# Fitting a minibinder to a LytR/AlgR regulator

Covering a surface that mixes greasy side chains with polar groups is a chemical compromise: burying carbon pays, but polar atoms that lose their water need new partners. That is the problem posed by this LytR/AlgR family response regulator transcription factor from Weeksellaceae, possibly one domain of it. Structures and binding changes here come from prediction, with nothing measured at the bench.

The target sequence: MHNGYDEIIYIEAQGDYLKIVTKAGSYITLATLKSMENALVKTKLIKVQRSFIINTSFVRAINGNMIELDNGKSISISVNKKEELFRFLGLKQ

The starting 77-residue minibinder: NPPLSKEDKAYVEAIKLLFKRNPDWVKKNRKNIAKIFKSAKGKSPKAVYRAINEYMLAQGELKLIPEFYDLYLEAKQ

The two are predicted to dock like this:
Amino acid sequence: MHNGYDEIIYIEAQGDYLKIVTKAGSYITLATLKSMENALVKTKLIKVQRSFIINTSFVRAINGNMIELDNGKSISISVNKKEELFRFLGLKQ
Amino acid sequence: NPPLSKEDKAYVEAIKLLFKRNPDWVKKNRKNIAKIFKSAKGKSPKAVYRAINEYMLAQGELKLIPEFYDLYLEAKQ
């Protein structure tokens, strides 16, 4: 019920701050992507490249190295994170 | 030492307003907030703002986080 993390579609690093994109809109916070990743341990949100954390509940498709999210955003997966994403989703590489 | 910059004054004001507008949260978190201020002795207002924000992140207080940033933006104008 009080799980604001479930509303997040993705998080993007933008300089000194993070852009947090939710179903209801977006907002900015002064935090590092690392501090956010630490806060999101044991959630469905994972870092897929240097600048992006995504919510795996909103993954619509994966085509090669591109993740498409339910809101139409496409994000490339870094090579070293692709195996981790597939394990998290229960998919075989 | 130079006076606080406009940006640093905005961080100070945002912290004050966050606490004023959320007294139940401040009461609930009084000891940890005090620890943040003790650890931040001599550090910039931005560093204090960041520490409070990261504390809220660790608690999953995702509703207060956008309020806190909006207060900073208002104070910076």

The binder initially uses two helices. From helix 3, Lys46 forms a salt bridge with target Asp16, Asn53 hydrogen-bonds to target Thr29 and the Leu30 backbone, and Leu57 rests against target Met36. From helix 4, Leu62, Ile65, Pro66 and Tyr69 meet the target's N-terminal segment and its strand from Tyr27 to Thr29. Every mutation below is in the binder, made on the running best.

## The loop between helices 3 and 4

With p.Gly60Asp/p.Pro66Gly, predicted affinity for the target rises sharply. Gly60 only brushes target Tyr5, whereas Asp60 lies along Asn3, Gly4 and Tyr5 and hydrogen-bonds to the backbone of the last two. Gly66 gives up most of proline's contact with target Tyr27. Elsewhere, binder Glu54 gains hydrogen bonds to target Thr32 and Ser35, and binder Tyr11 gains one to target Tyr17, while binder Asn53 loses its bond to Leu30. The credit cannot be divided, and both mutations are carried forward.

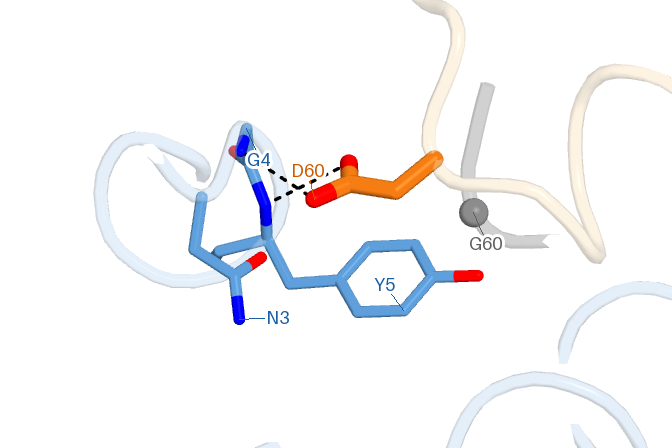
The p.Gly60Asp site beside target Asn3, Gly4 and Tyr5, with the old side chain gray, the new one orange and target residues blue. Throughout, dashed lines are the polar contacts of just the one model drawn; the description keeps to bonds found in a majority of the models.

Modelling places p.Asp60Asn about level with the running best. The neutral amide still touches target Gly4 and Tyr5, but loses the Asn3 contact and both hydrogen bonds. Neither those bonds nor the charge seems to count for much. Asp60 stays.

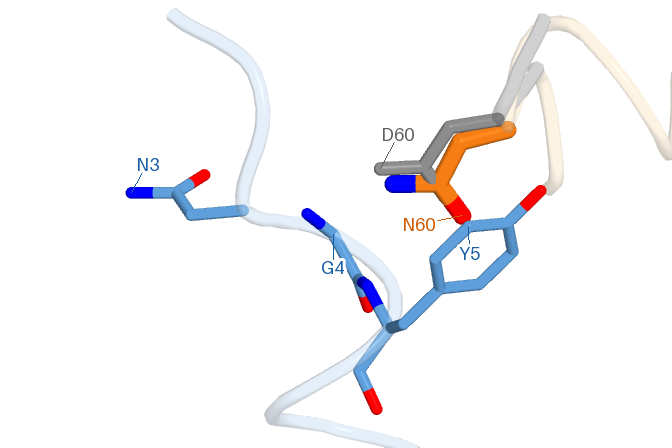
The p.Asp60Asn site with target Asn3, Gly4 and Tyr5.

## Helix 3 and the Thr29–Leu30 strand

For p.Tyr49Trp, computed binding is far down on the running best. Both rings contact target Leu30, so the contacts do not explain the drop. The larger indole may be harder to accommodate. Tyr49 is kept.

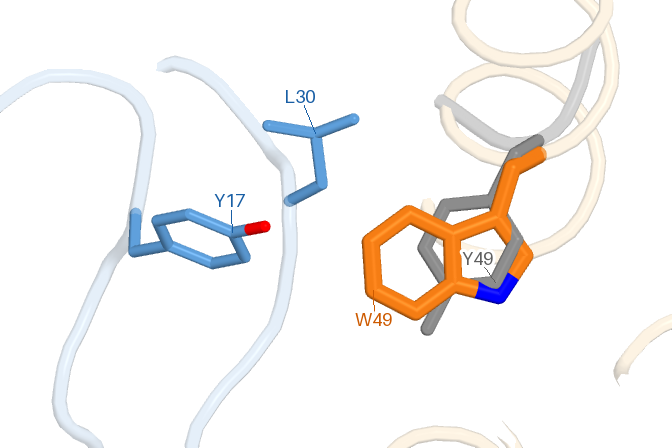
The p.Tyr49Trp site with target Tyr17 and Leu30.

The p.Tyr49Asp/p.Glu54Arg/p.Leu57Val variant is expected to bind much less tightly than the running best, and is dropped. It cannot be placed reliably, leaving only the old contacts to reason from. Aspartate brings charge beside target Leu30, arginine replaces the carboxylate at target Thr32 and Ser35, and valine shortens the reach toward target Met36. Any of these could be costly.

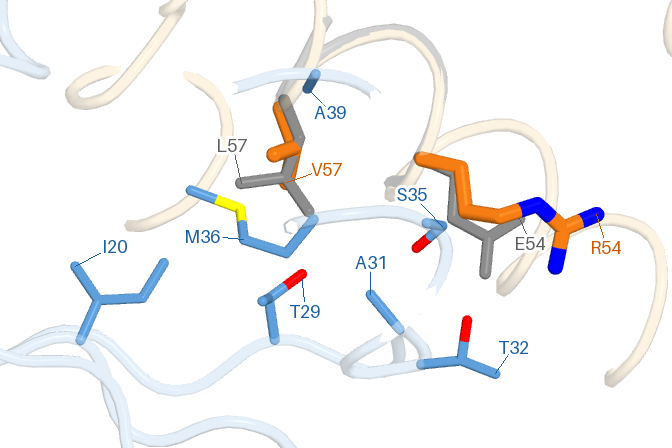
The p.Leu57Val and p.Glu54Arg sites laid onto the earlier design's pose, near target Thr32, Ser35 and Met36.

With p.Asn53Gln/p.Leu57Ile/p.Tyr69Val, predicted affinity falls steeply, and the running best stands. Again no dependable pose emerges. Glutamine lengthens the side chain bonded to target Thr29, isoleucine moves the branch point of the one against Met36, and valine removes the ring touching target Tyr17 and Ile28. Their effects cannot be separated.

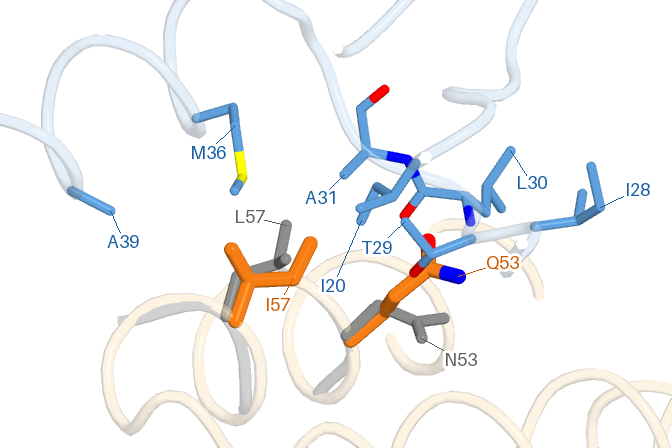
The p.Leu57Ile and p.Asn53Gln sites laid onto the earlier design's pose, near target Thr29, Leu30 and Met36.

## Where helices 3 and 4 meet the strand

The prediction puts p.Ile65Ala above the running best, and it is adopted. Isoleucine sits against target Thr29, which alanine only grazes. Meanwhile binder Asn53 recovers its hydrogen bond to the target's Leu30 backbone, binder Tyr11 reaches Leu30, and the backbone of binder Ala58 bonds to target Tyr5. Binder Leu62 does lose contact with target Ile20 and Tyr27. Less bulk at 65 plausibly lets the helices settle better.

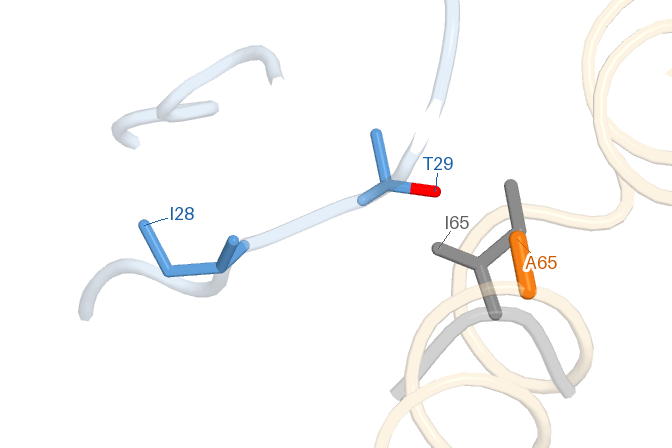
The p.Ile65Ala site with target Ile28 and Thr29.

For p.Ile33Leu/p.Lys41Arg/p.Asn53Ser, modelled binding is far below the running best, and the pose is uncertain. Binder Ile33 and Lys41 have no lasting target contact, whereas Asn53 bonds to both Thr29 and the Leu30 backbone. The shorter serine is the obvious suspect, though indirect effects of the other two are possible. None is retained.

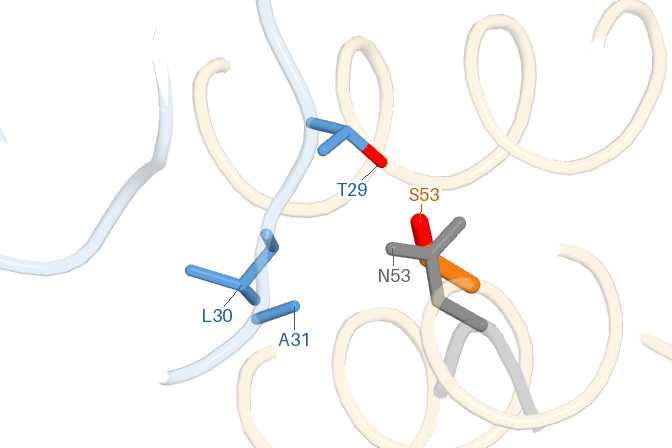
The p.Asn53Ser site laid onto the earlier design's pose, beside target Thr29, Leu30 and Ala31.

## The loop facing Gly4 and Tyr5

The p.Asp60Gly/p.Glu61Lys variant is predicted to bind more tightly, and becomes the running best. Restoring glycine sacrifices a hydrogen bond to the target's Tyr5 backbone and leaves only glancing contact with Gly4 and Tyr5. Residue 61 has no persistent partner before or after, so direct contacts do not account for the gain. Shedding two negative charges and adding a positive one might help, as might a more flexible loop.

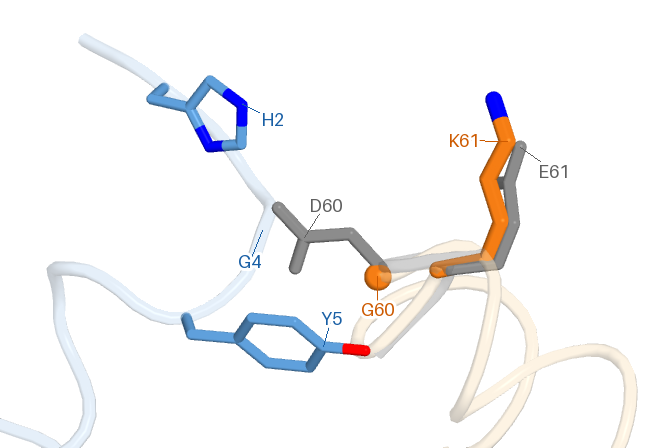
The p.Asp60Gly and p.Glu61Lys sites with target His2, Gly4 and Tyr5.

## The Leu30 and Met36 contacts, and helix 1

With p.Arg50Thr/p.Leu57Met, affinity is expected to drop sharply, so neither is kept. Methionine preserves the backbone bond to target Tyr5 and the Met36 contact, and adds Thr29. Threonine, however, scarcely reaches target Leu30, which arginine lay against. Binder Lys46 also loses Leu30 and its salt bridge to target Asp16. That end of helix 3 seems to loosen, though either mutation could be responsible.

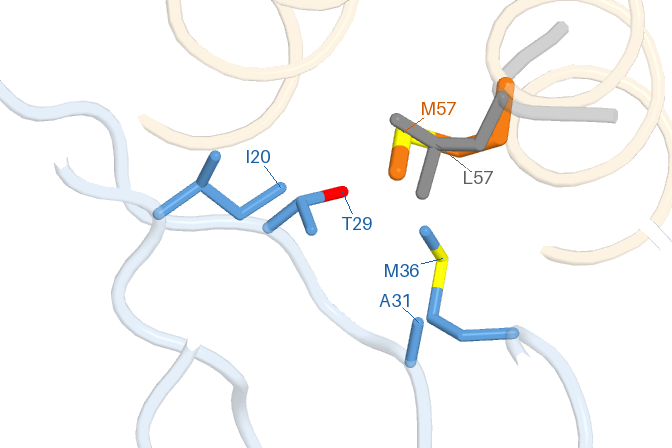
The p.Leu57Met site with target Ile20, Thr29, Ala31 and Met36.

Modelling ranks p.Arg50Lys/p.Leu57Ala/p.Ala65Gln far beneath the running best, with no trustworthy placement, and it is discarded. Lysine keeps the charge beside target Leu30, but alanine removes most of the carbon facing Met36, and glutamine puts a long polar group by Thr29. A gap at one position and crowding at another are both plausible.

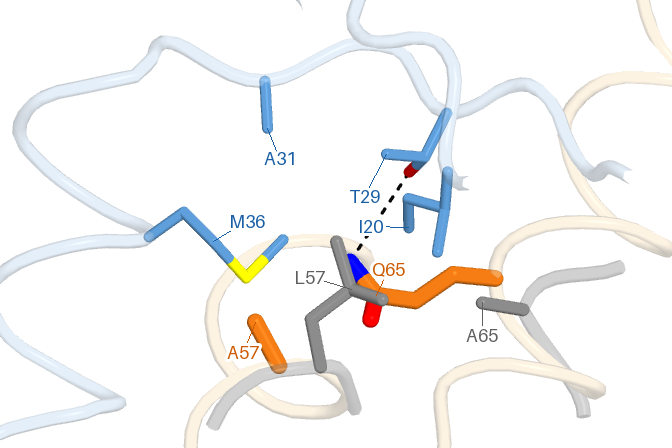
The p.Leu57Ala and p.Ala65Gln sites laid onto the earlier design's pose, near target Ile20, Thr29 and Met36.

For p.Leu18Ile, predicted binding is essentially flat. This helix 1 position makes no regular target contact with either isomer, so little change is reasonable. Leucine stays.

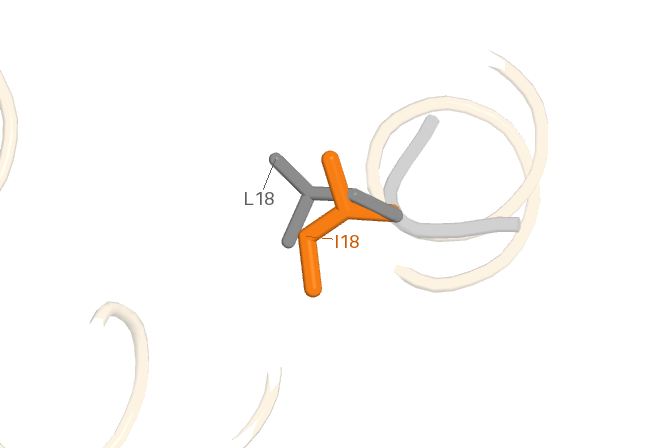
The p.Leu18Ile site, with no target residue close enough to be drawn.

## The strand from Ile28 to Leu30

The p.Asn53Ser variant is expected to bind far less tightly than the running best, and is set aside. Its pose is unreliable. In this background, serine alone is enough for a large loss, perhaps because one short hydroxyl cannot replace an amide bonded to both target Thr29 and the Leu30 backbone.

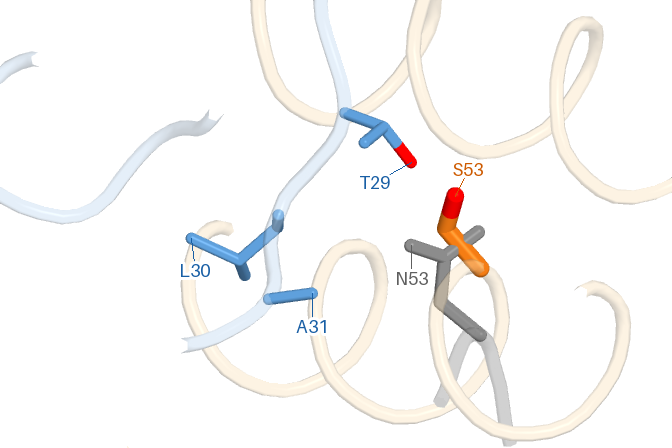
The p.Asn53Ser site laid onto the earlier design's pose, with target Thr29, Leu30 and Ala31.

With p.Tyr49Ala/p.Asn53Ser/p.Tyr69Phe, predicted affinity increases, and all three enter the running best. Ala49 retains little contact with target Leu30. Ser53 gives up the Thr29 bond, but now nestles against Leu30 and bonds to its backbone. Phe69 keeps target Tyr17 and Ile28 and adds Thr29, which binder Ala65 also meets more fully. Since serine alone fares so poorly, its companions evidently change what suits position 53. Removing the ring one turn away at 49 may let the helix approach closely enough, but no variant isolates that.

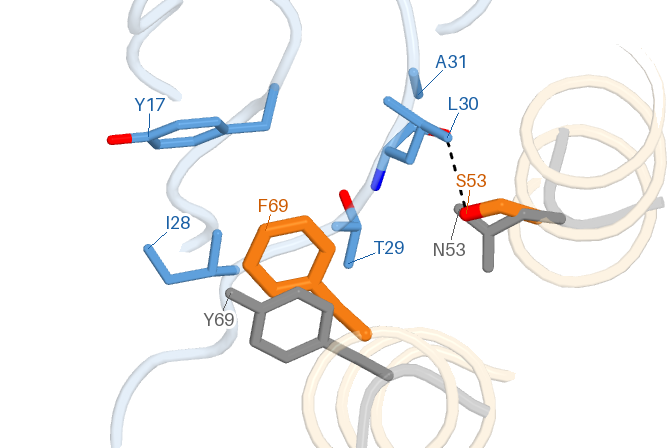
The p.Tyr69Phe and p.Asn53Ser sites with target Tyr17, Ile28, Thr29, Leu30 and Ala31.

## Helix 4 and its neighbours

The prediction places p.Ala58Val/p.Ala65Phe far below the running best, without a credible pose. Binder Ala58 bonds to target Tyr5 through its backbone, and a branched valine could disturb that geometry. Phenylalanine introduces a large ring where a methyl already meets target Thr29. Either may crowd the interface, and both alanines remain.

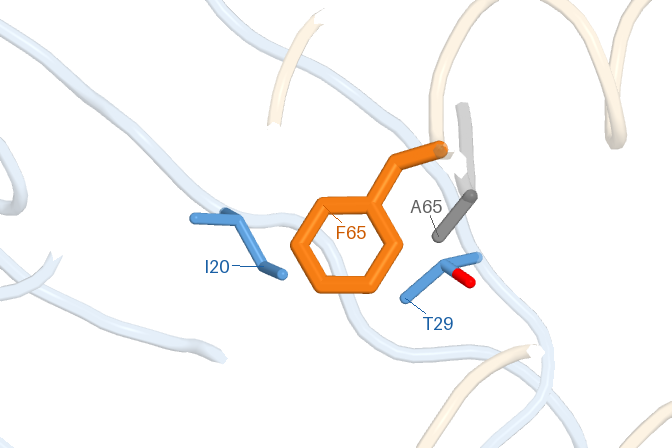
The p.Ala65Phe site laid onto the earlier design's pose, beside target Ile20 and Thr29.

For p.Leu62Lys, computed binding is down on the running best. Leucine sits among target Tyr5, Ile8, Ile20 and Tyr27. Lysine loses Tyr5 but keeps the others, adding Thr22, a hydrogen bond to the target's Gly4 backbone and a salt bridge with its Glu7. These polar gains apparently fail to repay bringing a charge into a greasy patch. Leu62 is retained.

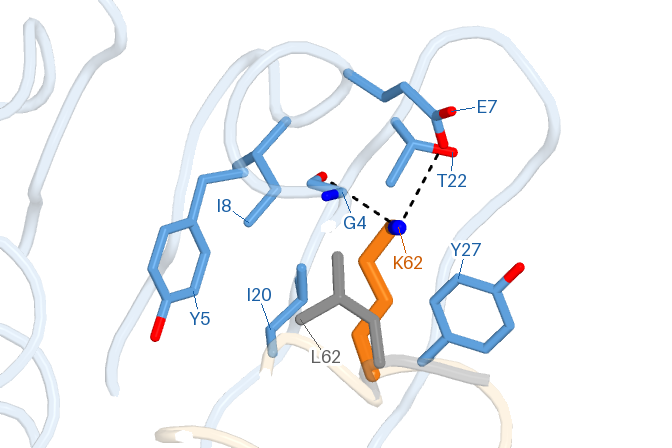
The p.Leu62Lys site with target Gly4, Tyr5, Glu7, Ile8, Ile20, Thr22 and Tyr27.

The p.Ala65Leu variant is predicted to bind much less tightly than the running best, and is rejected. Leucine still touches target Thr29, and binder Tyr11 gains a bond to target Tyr17. But three binder residues lose contacts: Ser53 with the Leu30 backbone, Leu57 with Thr29, and Lys63 with Tyr27. As with isoleucine, bulk here seems to hold the binder off the strand.

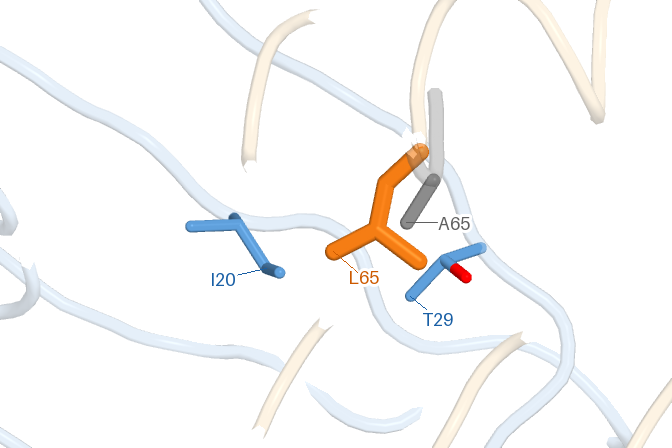
The p.Ala65Leu site with target Ile20 and Thr29.

## What the target wants

The best design overall is p.Tyr49Ala/p.Asn53Ser/p.Glu61Lys/p.Ile65Ala/p.Pro66Gly/p.Tyr69Phe relative to the start. Its modelled interface is confident, and its predicted binding is far better than the starting design's.

Its sequence: NPPLSKEDKAYVEAIKLLFKRNPDWVKKNRKNIAKIFKSAKGKSPKAVARAISEYMLAQGKLKLAGEFFDLYLEAKQ

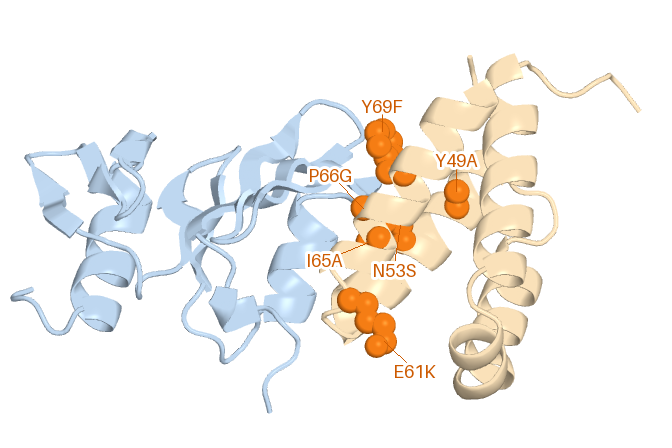
The final complex, with the target pale blue, the binder pale orange and side chains that differ from the start as orange spheres.

The predictions favor a close fit to the target's Tyr27–Leu30 strand, flanked by hydrophobic side chains. On the binder, that means leucine at 62 for the patch around target Ile8 and Ile20, and an aromatic ring at 69 for target Tyr17 and Ile28. Leucine at 57, against target Met36, also looks worth keeping, although its replacements all come with other mutations. Position 65 prefers a small alanine over Thr29.

Position 53 appears to need a hydrogen bond to the target's Leu30 backbone, with serine favored only in the company of Ala49 and Phe69. Binder Tyr11, Lys46 and Arg50 help enclose Leu30. The polar anchors are binder Lys46 to target Asp16, binder Glu54 to target Thr32 and Ser35, and the backbone at binder 57 and 58 to target Tyr5.

The predictions argue against bulk at 65, tryptophan at 49, lysine at 62, and serine at 53 on its own. They also give little reason to chase extra hydrogen bonds from position 60 at the rim.